Mutating an antibody Fv against rat CLEC9A

The target is the C-type lectin domain of rat C-type lectin domain family 9 member A (CLEC9A): NGKSCYYAFDRWETWNNSKKSCLKEGDSLLQIDSKEEMEFINLSIWKLKGGYEYWVGVFQDGPSGSWFWEDGSSPLSDLLPTDRQLSASQICGYLKDHTLISDNCSNWKYFICE

The starting Fv, numbered sequentially along its heavy (HC) and light (LC) chains, is: VH: QVQLVQSGAEVKKPGSSVKVSCKASGGTFTPALISWVRQAPGQGLEWMGSILTNNNKTNYAQKFQGRVTITADESTSTAYMELSSLRSEDTAVYYCARTDEDNNQHWGQGTLVTVSS VL: DIQMTQSPSSVSASVGDRVTITCRASQGVGSFLNWYQQKPGKAPKLLIYAADDLQSGVPSRFSGSGSGTDFTLTISSLQPEDFATYYCQQYFKAPTFGQGTKVEIK

Computed backbone of the complex, before any changes:
Amino acid sequence: NGKSCYYAFDRWETWNNSKKSCLKEGDSLLQIDSKEEMEFINLSIWKLKGGYEYWVGVFQDGPSGSWFWEDGSSPLSDLLPTDRQLSASQICGYLKDHTLISDNCSNWKYFICE
Amino acid sequence: QVQLVQSGAEVKKPGSSVKVSCKASGGTFTPALISWVRQAPGQGLEWMGSILTNNNKTNYAQKFQGRVTITADESTSTAYMELSSLRSEDTAVYYCARTDEDNNQHWGQGTLVTVSS
Amino acid sequence: DIQMTQSPSSVSASVGDRVTITCRASQGVGSFLNWYQQKPGKAPKLLIYAADDLQSGVPSRFSGSGSGTDFTLTISSLQPEDFATYYCQQYFKAPTFGQGTKVEIK
Repeated sequence: NGKSCYYAFDRWETWNNSKKSCLKEGDSLLQIDSKEEMEFINLSIWKLKGGYEYWVGVFQDGPSGSWFWEDGSSPLSDLLPTDRQLSASQICGYLKDHTLISDNCSNWKYFICE
Repeated sequence: QVQLVQSGAEVKKPGSSVKVSCKASGGTFTPALISWVRQAPGQGLEWMGSILTNNNKTNYAQKFQGRVTITADESTSTAYMELSSLRSEDTAVYYCARTDEDNNQHWGQGTLVTVSS
Repeated sequence: DIQMTQSPSSVSASVGDRVTITCRASQGVGSFLNWYQQKPGKAPKLLIYAADDLQSGVPSRFSGSGSGTDFTLTISSLQPEDFATYYCQQYFKAPTFGQGTKVEIK
């Protein structure tokens, strides 16, 4: 993206640990603010490894609650994570194959900082 | 409190294989990252590979790719590391380590594998 | 692979001394660095993760600092139980360890 550098980490971490890791680098977990940004990220990541799961900075405010980026803003409606039936106390979003998907924040995935 | 108990010491001939087990008790087995690290006598630590217990995805060090297989069995709370085509330089203590989702880390007691003709 | 080089190889110190161990990575690893303590015949013990985060149950006399390529482990006041070998370990890419620093009685 024009003013940001994106860095994908091919190390498994939970969502909270991914967030902490980004903050230690002076970054934050990836926030996707437009379809154009989504397309750019997917083209960049597709060249790295398709099919991998990457934590991003979107989370659900309680079970069945609204989705928020870490800065408090709401995701665009057509970029909302795909719902799954999850029985977890914390639900977070990850990127896979051009789609944001929900999962238990305690699961281990790669992650992207910006 | 999680405890990891590894299988006993083994003496192996060059060219053979060894499979070391690592049984977890005193906590939940999943989700966790289980890593295998070895230490040759008088030397430092060397990461061999890791497995995620929730989906069994593995990563291996390039040096061991093709010779190491790491598996996990949730029903017995046991992880395994198998190293094939053994050589004398594979003589080492092999450790398993478990990192849970809260960054708590526990190590097994180590398993000495001696490769000699 | 990222090579990790520790300095010094050994330290002779007395109880109460301040001990500093450094670790240099062959390329930048951000803050993705652990410090381990290992006593003879025992498994390693994680002391510090993410360069400066103290693991639960580890005494506050241990601290870590640094980012990128240069990292430091500090023991502010050495205790009898701290005589051990210390390893740094990067996890930015495939994990690799430093060669170790032995802290022993003067």

All structures and binding effects described here are inferred by computation rather than measured.

The first step pairs HC T99->P with LC D53->Y, and predicted binding is greatly diminished relative to the starting Fv. HC T99, in CDR-H3, rests against target W108, while LC D53, in CDR-L2, forms salt bridges with target K20 and K24. Proline restricts the backbone and tyrosine removes a charge, so either could be responsible, but the variant cannot be placed reliably on the target. The starting Fv remains the parent sequence, on which the next step builds.

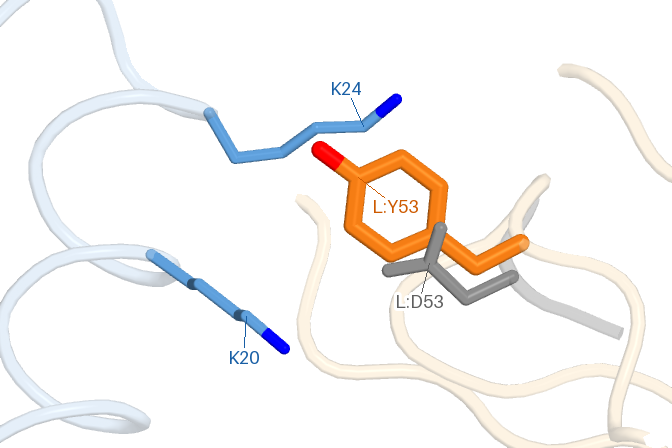
LC D53->Y is shown beside target K20 and K24, with the old side chain gray, the new one orange and target residues blue. Throughout, dashed lines are the polar contacts of just the one model drawn; the text follows the consensus of the predictions, so the two can differ.

Introducing HC L52->F and HC T58->V into CDR-H2 sharply lowers predicted affinity. HC L52 lies against target W12 and W108, whereas HC T58 only grazes W12. A phenyl ring may fit poorly against the two tryptophans, although no dependable model of this complex emerges. Neither mutation is kept.

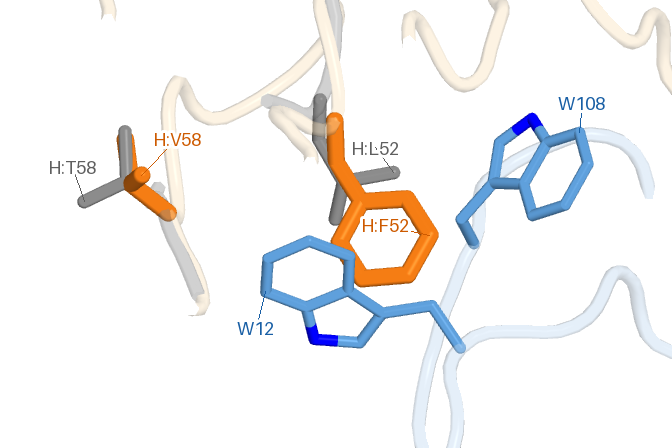
HC L52->F and HC T58->V are laid onto the earlier design's pose beside target W12 and W108.

Given HC L52->F with LC Y91->A, modelled binding drops steeply. Alanine removes the CDR-L3 ring that leans on target R11, and the binding geometry is again uncertain. Suspicion falls on HC L52->F, which both this step and the last contain, though it is not tested alone. The parent sequence stands.

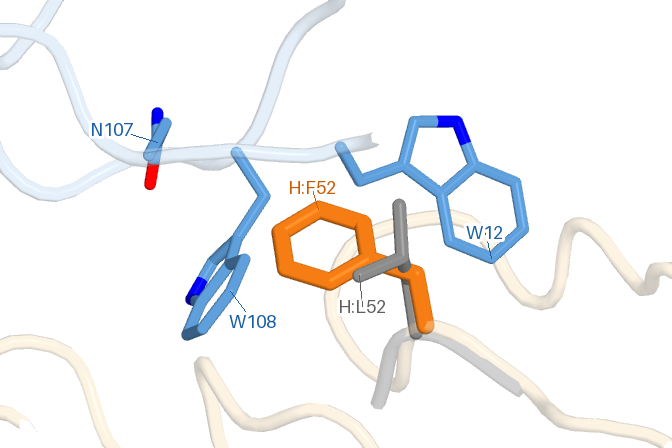
HC L52->F is superimposed on the earlier design's pose with target W12, N107 and W108.

For HC P31->S with HC N54->H, the prediction is enhanced binding. Both original residues merely skim the target loop running from S106 to W108. In CDR-H1, HC S31 now makes a backbone hydrogen bond to target W108, and in CDR-H2 the HC H54 ring settles against target N107. HC E101 also gains a hydrogen bond to target S106. A closer hold on this loop plausibly explains the gain, and both mutations enter the parent sequence.

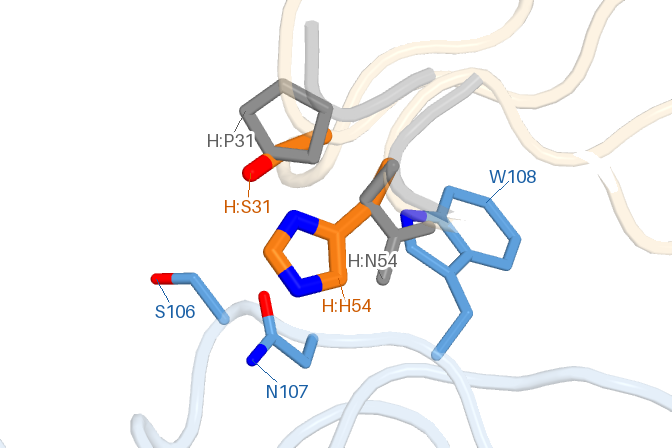
HC P31->S and HC N54->H appear with target S106, N107 and W108.

The HC N59->E and LC G30->Y mutations enhance predicted affinity. HC E59 keeps its predecessor's contact with target W12 and adds a salt bridge to target R11. In CDR-L1, where glycine hardly reaches target E25, tyrosine supplies a broad ring that meets both E25 and the target strand residue F9. The neighbouring LC S31 gains a further hydrogen bond to target E25. Charge pairing and aromatic packing may both contribute, and the pair is carried forward.

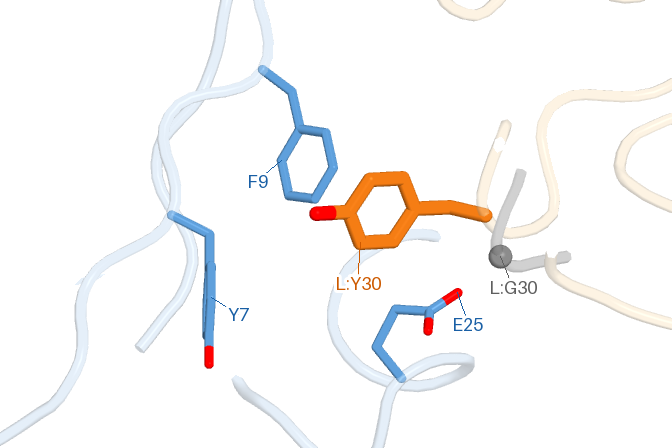
LC G30->Y is drawn with target Y7, F9 and E25.

Against the parent sequence, HC K57->Y with HC D102->E is computed to be about equivalent. Tyrosine lies on target W12 as the lysine does, and neither acid at HC 102 holds a lasting target contact. With no new partner gained, the similar result is understandable, and the parent sequence is unchanged.

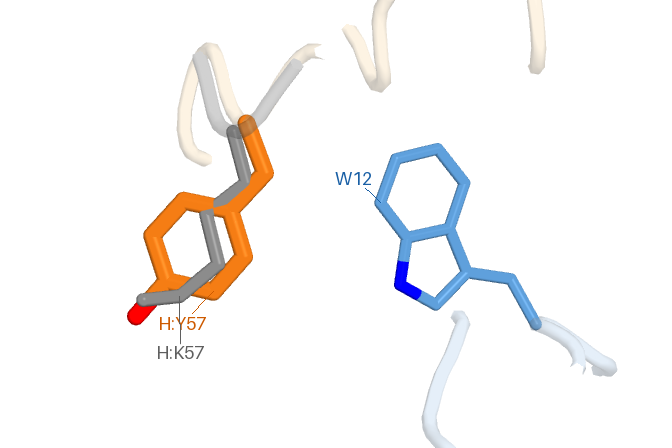
HC K57->Y is shown next to target W12.

Judged against the parent sequence, LC D53->N with LC Y91->S confers essentially no change in predicted binding. The neutral asparagine gives up the salt bridges to K20 and K24 on the target helix. Serine replaces ring packing against target R11 with an additional hydrogen bond to it. Either both changes are mild or they offset each other, and neither is adopted.

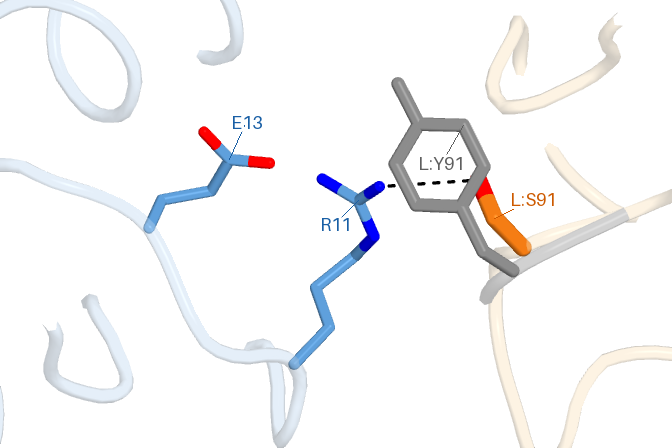
LC Y91->S appears beside target R11 and E13.

Introducing HC T58->M and LC F32->A raises predicted affinity. Methionine, like threonine, only brushes target W12. In CDR-L1, LC F32 touches target F9, R11, S21 and F111, while alanine retains just a glancing contact with R11. The contacts do not explain the improvement. The large ring may be crowded in this spot, but that is conjecture, and both mutations join the parent sequence without separate credit.

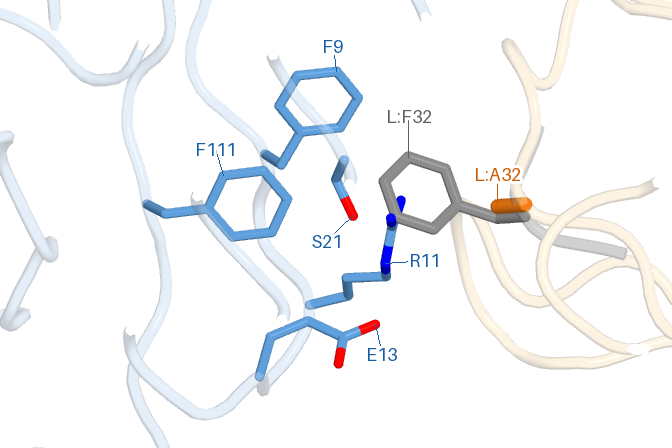
LC F32->A is drawn among target F9, R11, E13, S21 and F111.

With HC L52->H and HC N103->R, expected binding drops a long way. Histidine still touches target W12 and W108, but offers these rings a more polar surface than leucine does. In CDR-H3, the long arginine hydrogen bonds to target S21 in place of N17, and HC H54 and HC T99 both lose contact with target W108. Poorer packing around that tryptophan is a possible cause, and the pair is discarded.

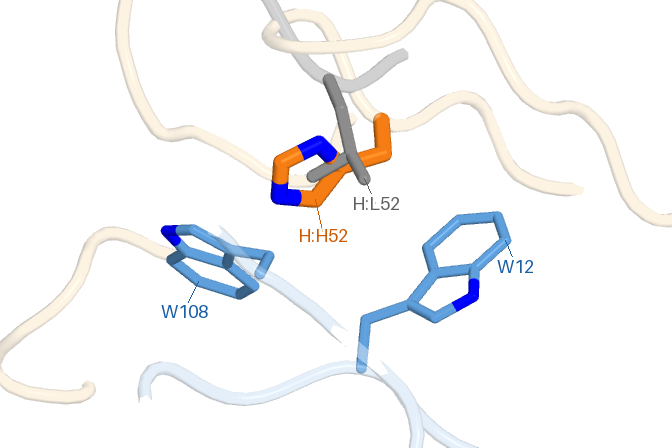
HC L52->H is shown with target W12 and W108.

For HC S31->K with LC D53->P, the prediction is reduced binding. Lysine hydrogen bonds to target S106, but the backbone bond to target W108 disappears, as does the contact of HC H54 with target N107. Proline cannot pair with target K20 and K24. Since those salt bridges are also absent in the tolerated LC D53->N variant, the disturbed loop contacts or proline's rigidity seem likelier causes. The parent sequence is retained.

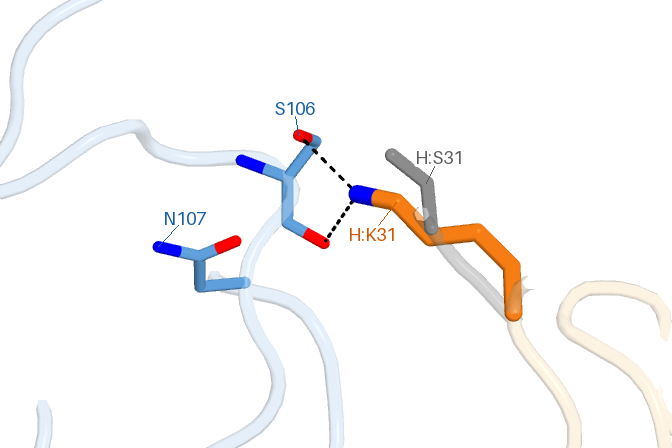
HC S31->K appears with target S106 and N107.

The HC D100->E and LC Y91->E mutations are roughly neutral with respect to predicted affinity. Either acid at HC 100 scarcely meets target W108. LC E91 stays against target R11 and adds a salt bridge, but HC K57 and HC T99 lose their packing on target W12 and W108, respectively. Gains and losses may balance, and the pair is not kept.

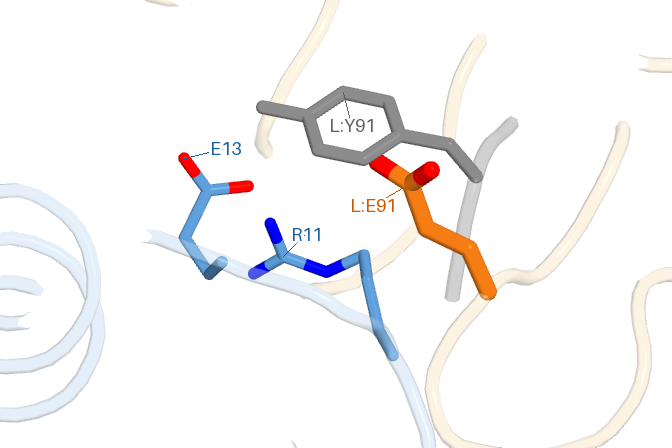
LC Y91->E is drawn beside target R11 and E13.

Compared with the parent sequence, HC K57->N with LC F92->Y is modelled as about equivalent. Asparagine maintains contact with target W12, and in CDR-L3 tyrosine preserves the aromatic contact with target F9. Both positions appear to accept these replacements, and the parent sequence stays as it is.

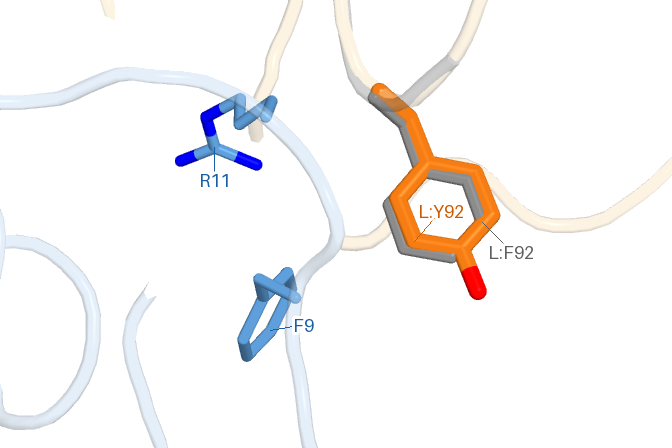
LC F92->Y is shown with target F9 and R11.

Judged against the parent sequence, HC L52->P with HC H54->E confers diminished predicted binding. Proline still meets both target tryptophans, but glutamate loses the histidine's packing on target N107 and W108. Farther away, the HC N103 hydrogen bond to target N17 and the LC D53 salt bridge to target K20 vanish, suggesting that changes in CDR-H2 alter how the whole Fv sits. Both mutations are dropped.

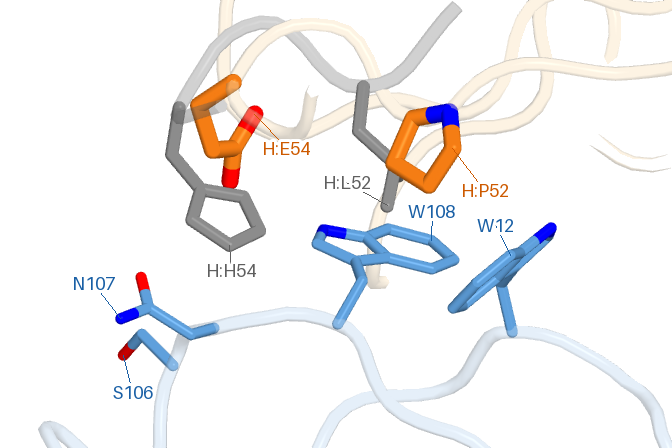
HC L52->P and HC H54->E appear with target W12, S106, N107 and W108.

Introducing HC L52->N and LC F92->Y lowers expected affinity. The polar asparagine touches target W12 but no longer W108, while tyrosine stays on target F9 and adds a hydrogen bond between its backbone and that of target D10. Because LC F92->Y is tolerated alongside HC K57->N, losing the hydrophobic leucine is the more probable cause. The parent sequence stands.

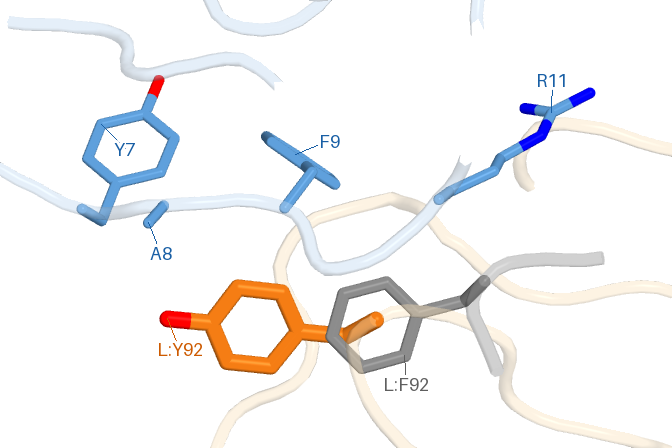
LC F92->Y is drawn with target Y7, A8, F9 and R11.

Given LC Y30->F and LC D52->Y, computed binding drops. Phenylalanine covers the same target residues as LC Y30, namely Y7, F9 and E25. In CDR-L2, the LC D52 salt bridge to target K24 becomes a hydrogen bond from an uncharged side chain. The lost charge pair is the more visible explanation, though the missing hydroxyl at LC 30 could also matter. Neither mutation is retained.

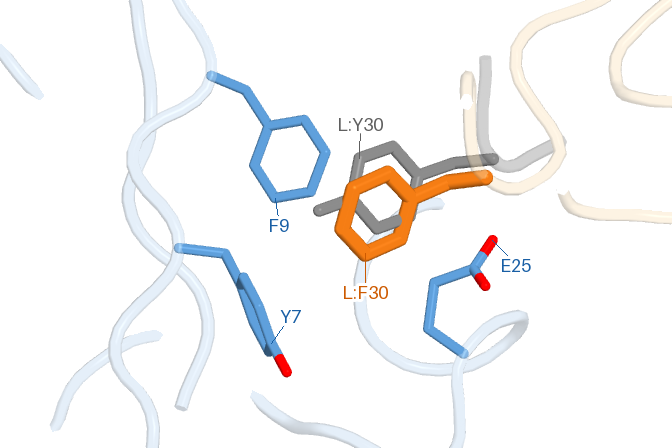
LC Y30->F is shown against target Y7, F9 and E25.

For LC S31->A with LC Y91->F, the prediction is weaker binding. Each mutation removes a hydroxyl. Alanine keeps its contact with target K24 and its backbone bond to target E25, but loses the side-chain hydrogen bond to E25. Phenylalanine still rests on target R11. Bonds from HC N103 to target N17 and LC D53 to target K20 also disappear, which suggests a looser hold on the helix. The pair is set aside.

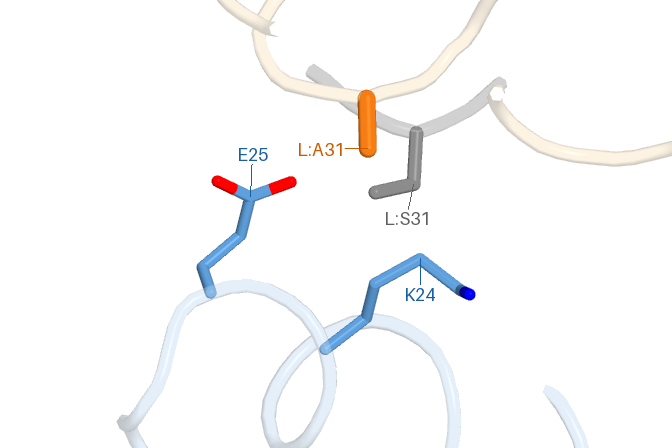
LC S31->A appears beside target K24 and E25.

The HC H54->S and HC E59->I mutations greatly reduce predicted affinity. Serine makes no stable contact where histidine reaches target N107 and W108. Isoleucine preserves the contact with target W12 but removes a negative charge. Both replacements of HC H54 accompany losses, consistent with a role for its ring, though neither is tested alone. These mutations are not adopted.

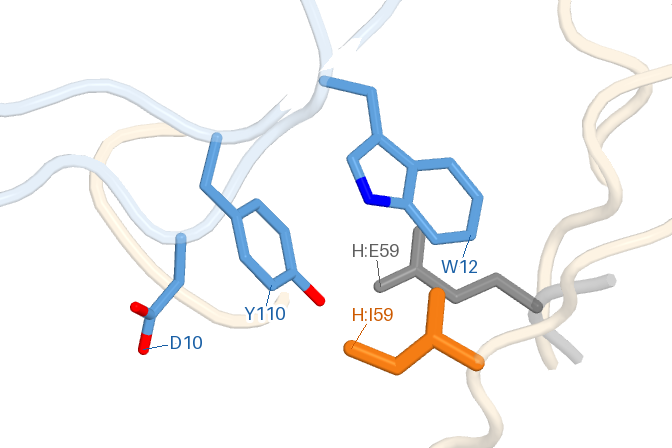
HC E59->I is drawn with target D10, W12 and Y110.

The best design overall carries HC P31->S, HC N54->H, HC T58->M, HC N59->E, LC G30->Y and LC F32->A. It is predicted to bind far better than the starting Fv, with moderate confidence in the modelled interface. Its sequence is: VH: QVQLVQSGAEVKKPGSSVKVSCKASGGTFTSALISWVRQAPGQGLEWMGSILTHNNKMEYAQKFQGRVTITADESTSTAYMELSSLRSEDTAVYYCARTDEDNNQHWGQGTLVTVSS VL: DIQMTQSPSSVSASVGDRVTITCRASQGVYSALNWYQQKPGKAPKLLIYAADDLQSGVPSRFSGSGSGTDFTLTISSLQPEDFATYYCQQYFKAPTFGQGTKVEIK

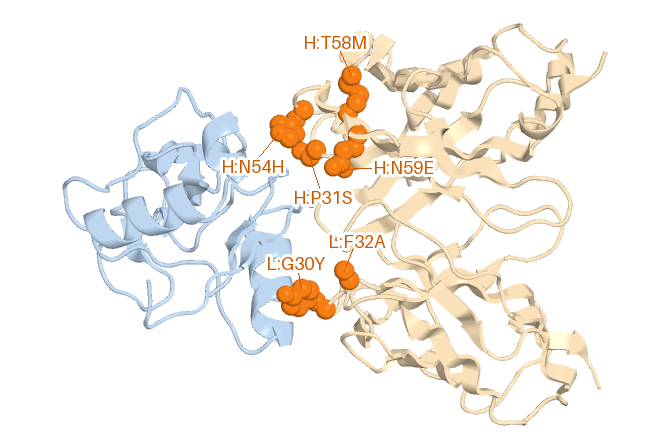
The whole final complex shows the target in pale blue, the binder in pale orange and the side chains that differ from the start as orange spheres.

The predictions favor a binder whose heavy chain surrounds target W12 and W108. HC L33 and HC L52 touch both rings, while serine at HC 31, histidine at HC 54 and threonine at HC 99 engage the target loop bearing W108. HC E101 and HC N103 supply hydrogen bonds to target S106 and N17. Glutamate is favored at HC 59, against target W12, although its salt bridge to target R11 does not persist in the final model. Leucine is best left at HC 52, since every variant with an aromatic, polar or proline replacement there is predicted to bind less well.

On the light chain, the predictions favor tyrosine at LC 30 over target Y7, F9 and E25, serine at LC 31 for hydrogen bonding to E25, a small residue at LC 32 (tested only with HC M58), and an aromatic ring at LC 92 against target F9. Acids at LC 52 and LC 53 complement the target's helix lysines, with LC 53 apparently more negotiable. HC 57 accepts varied side chains, and LC 91 accepts tyrosine, serine or glutamate opposite target R11. Bearing in mind that all mutations come in pairs, the predictions argue against removing the HC H54 ring, the LC S31 hydroxyl or the LC D52 charge, and against placing proline at HC 52, HC 99 or LC 53.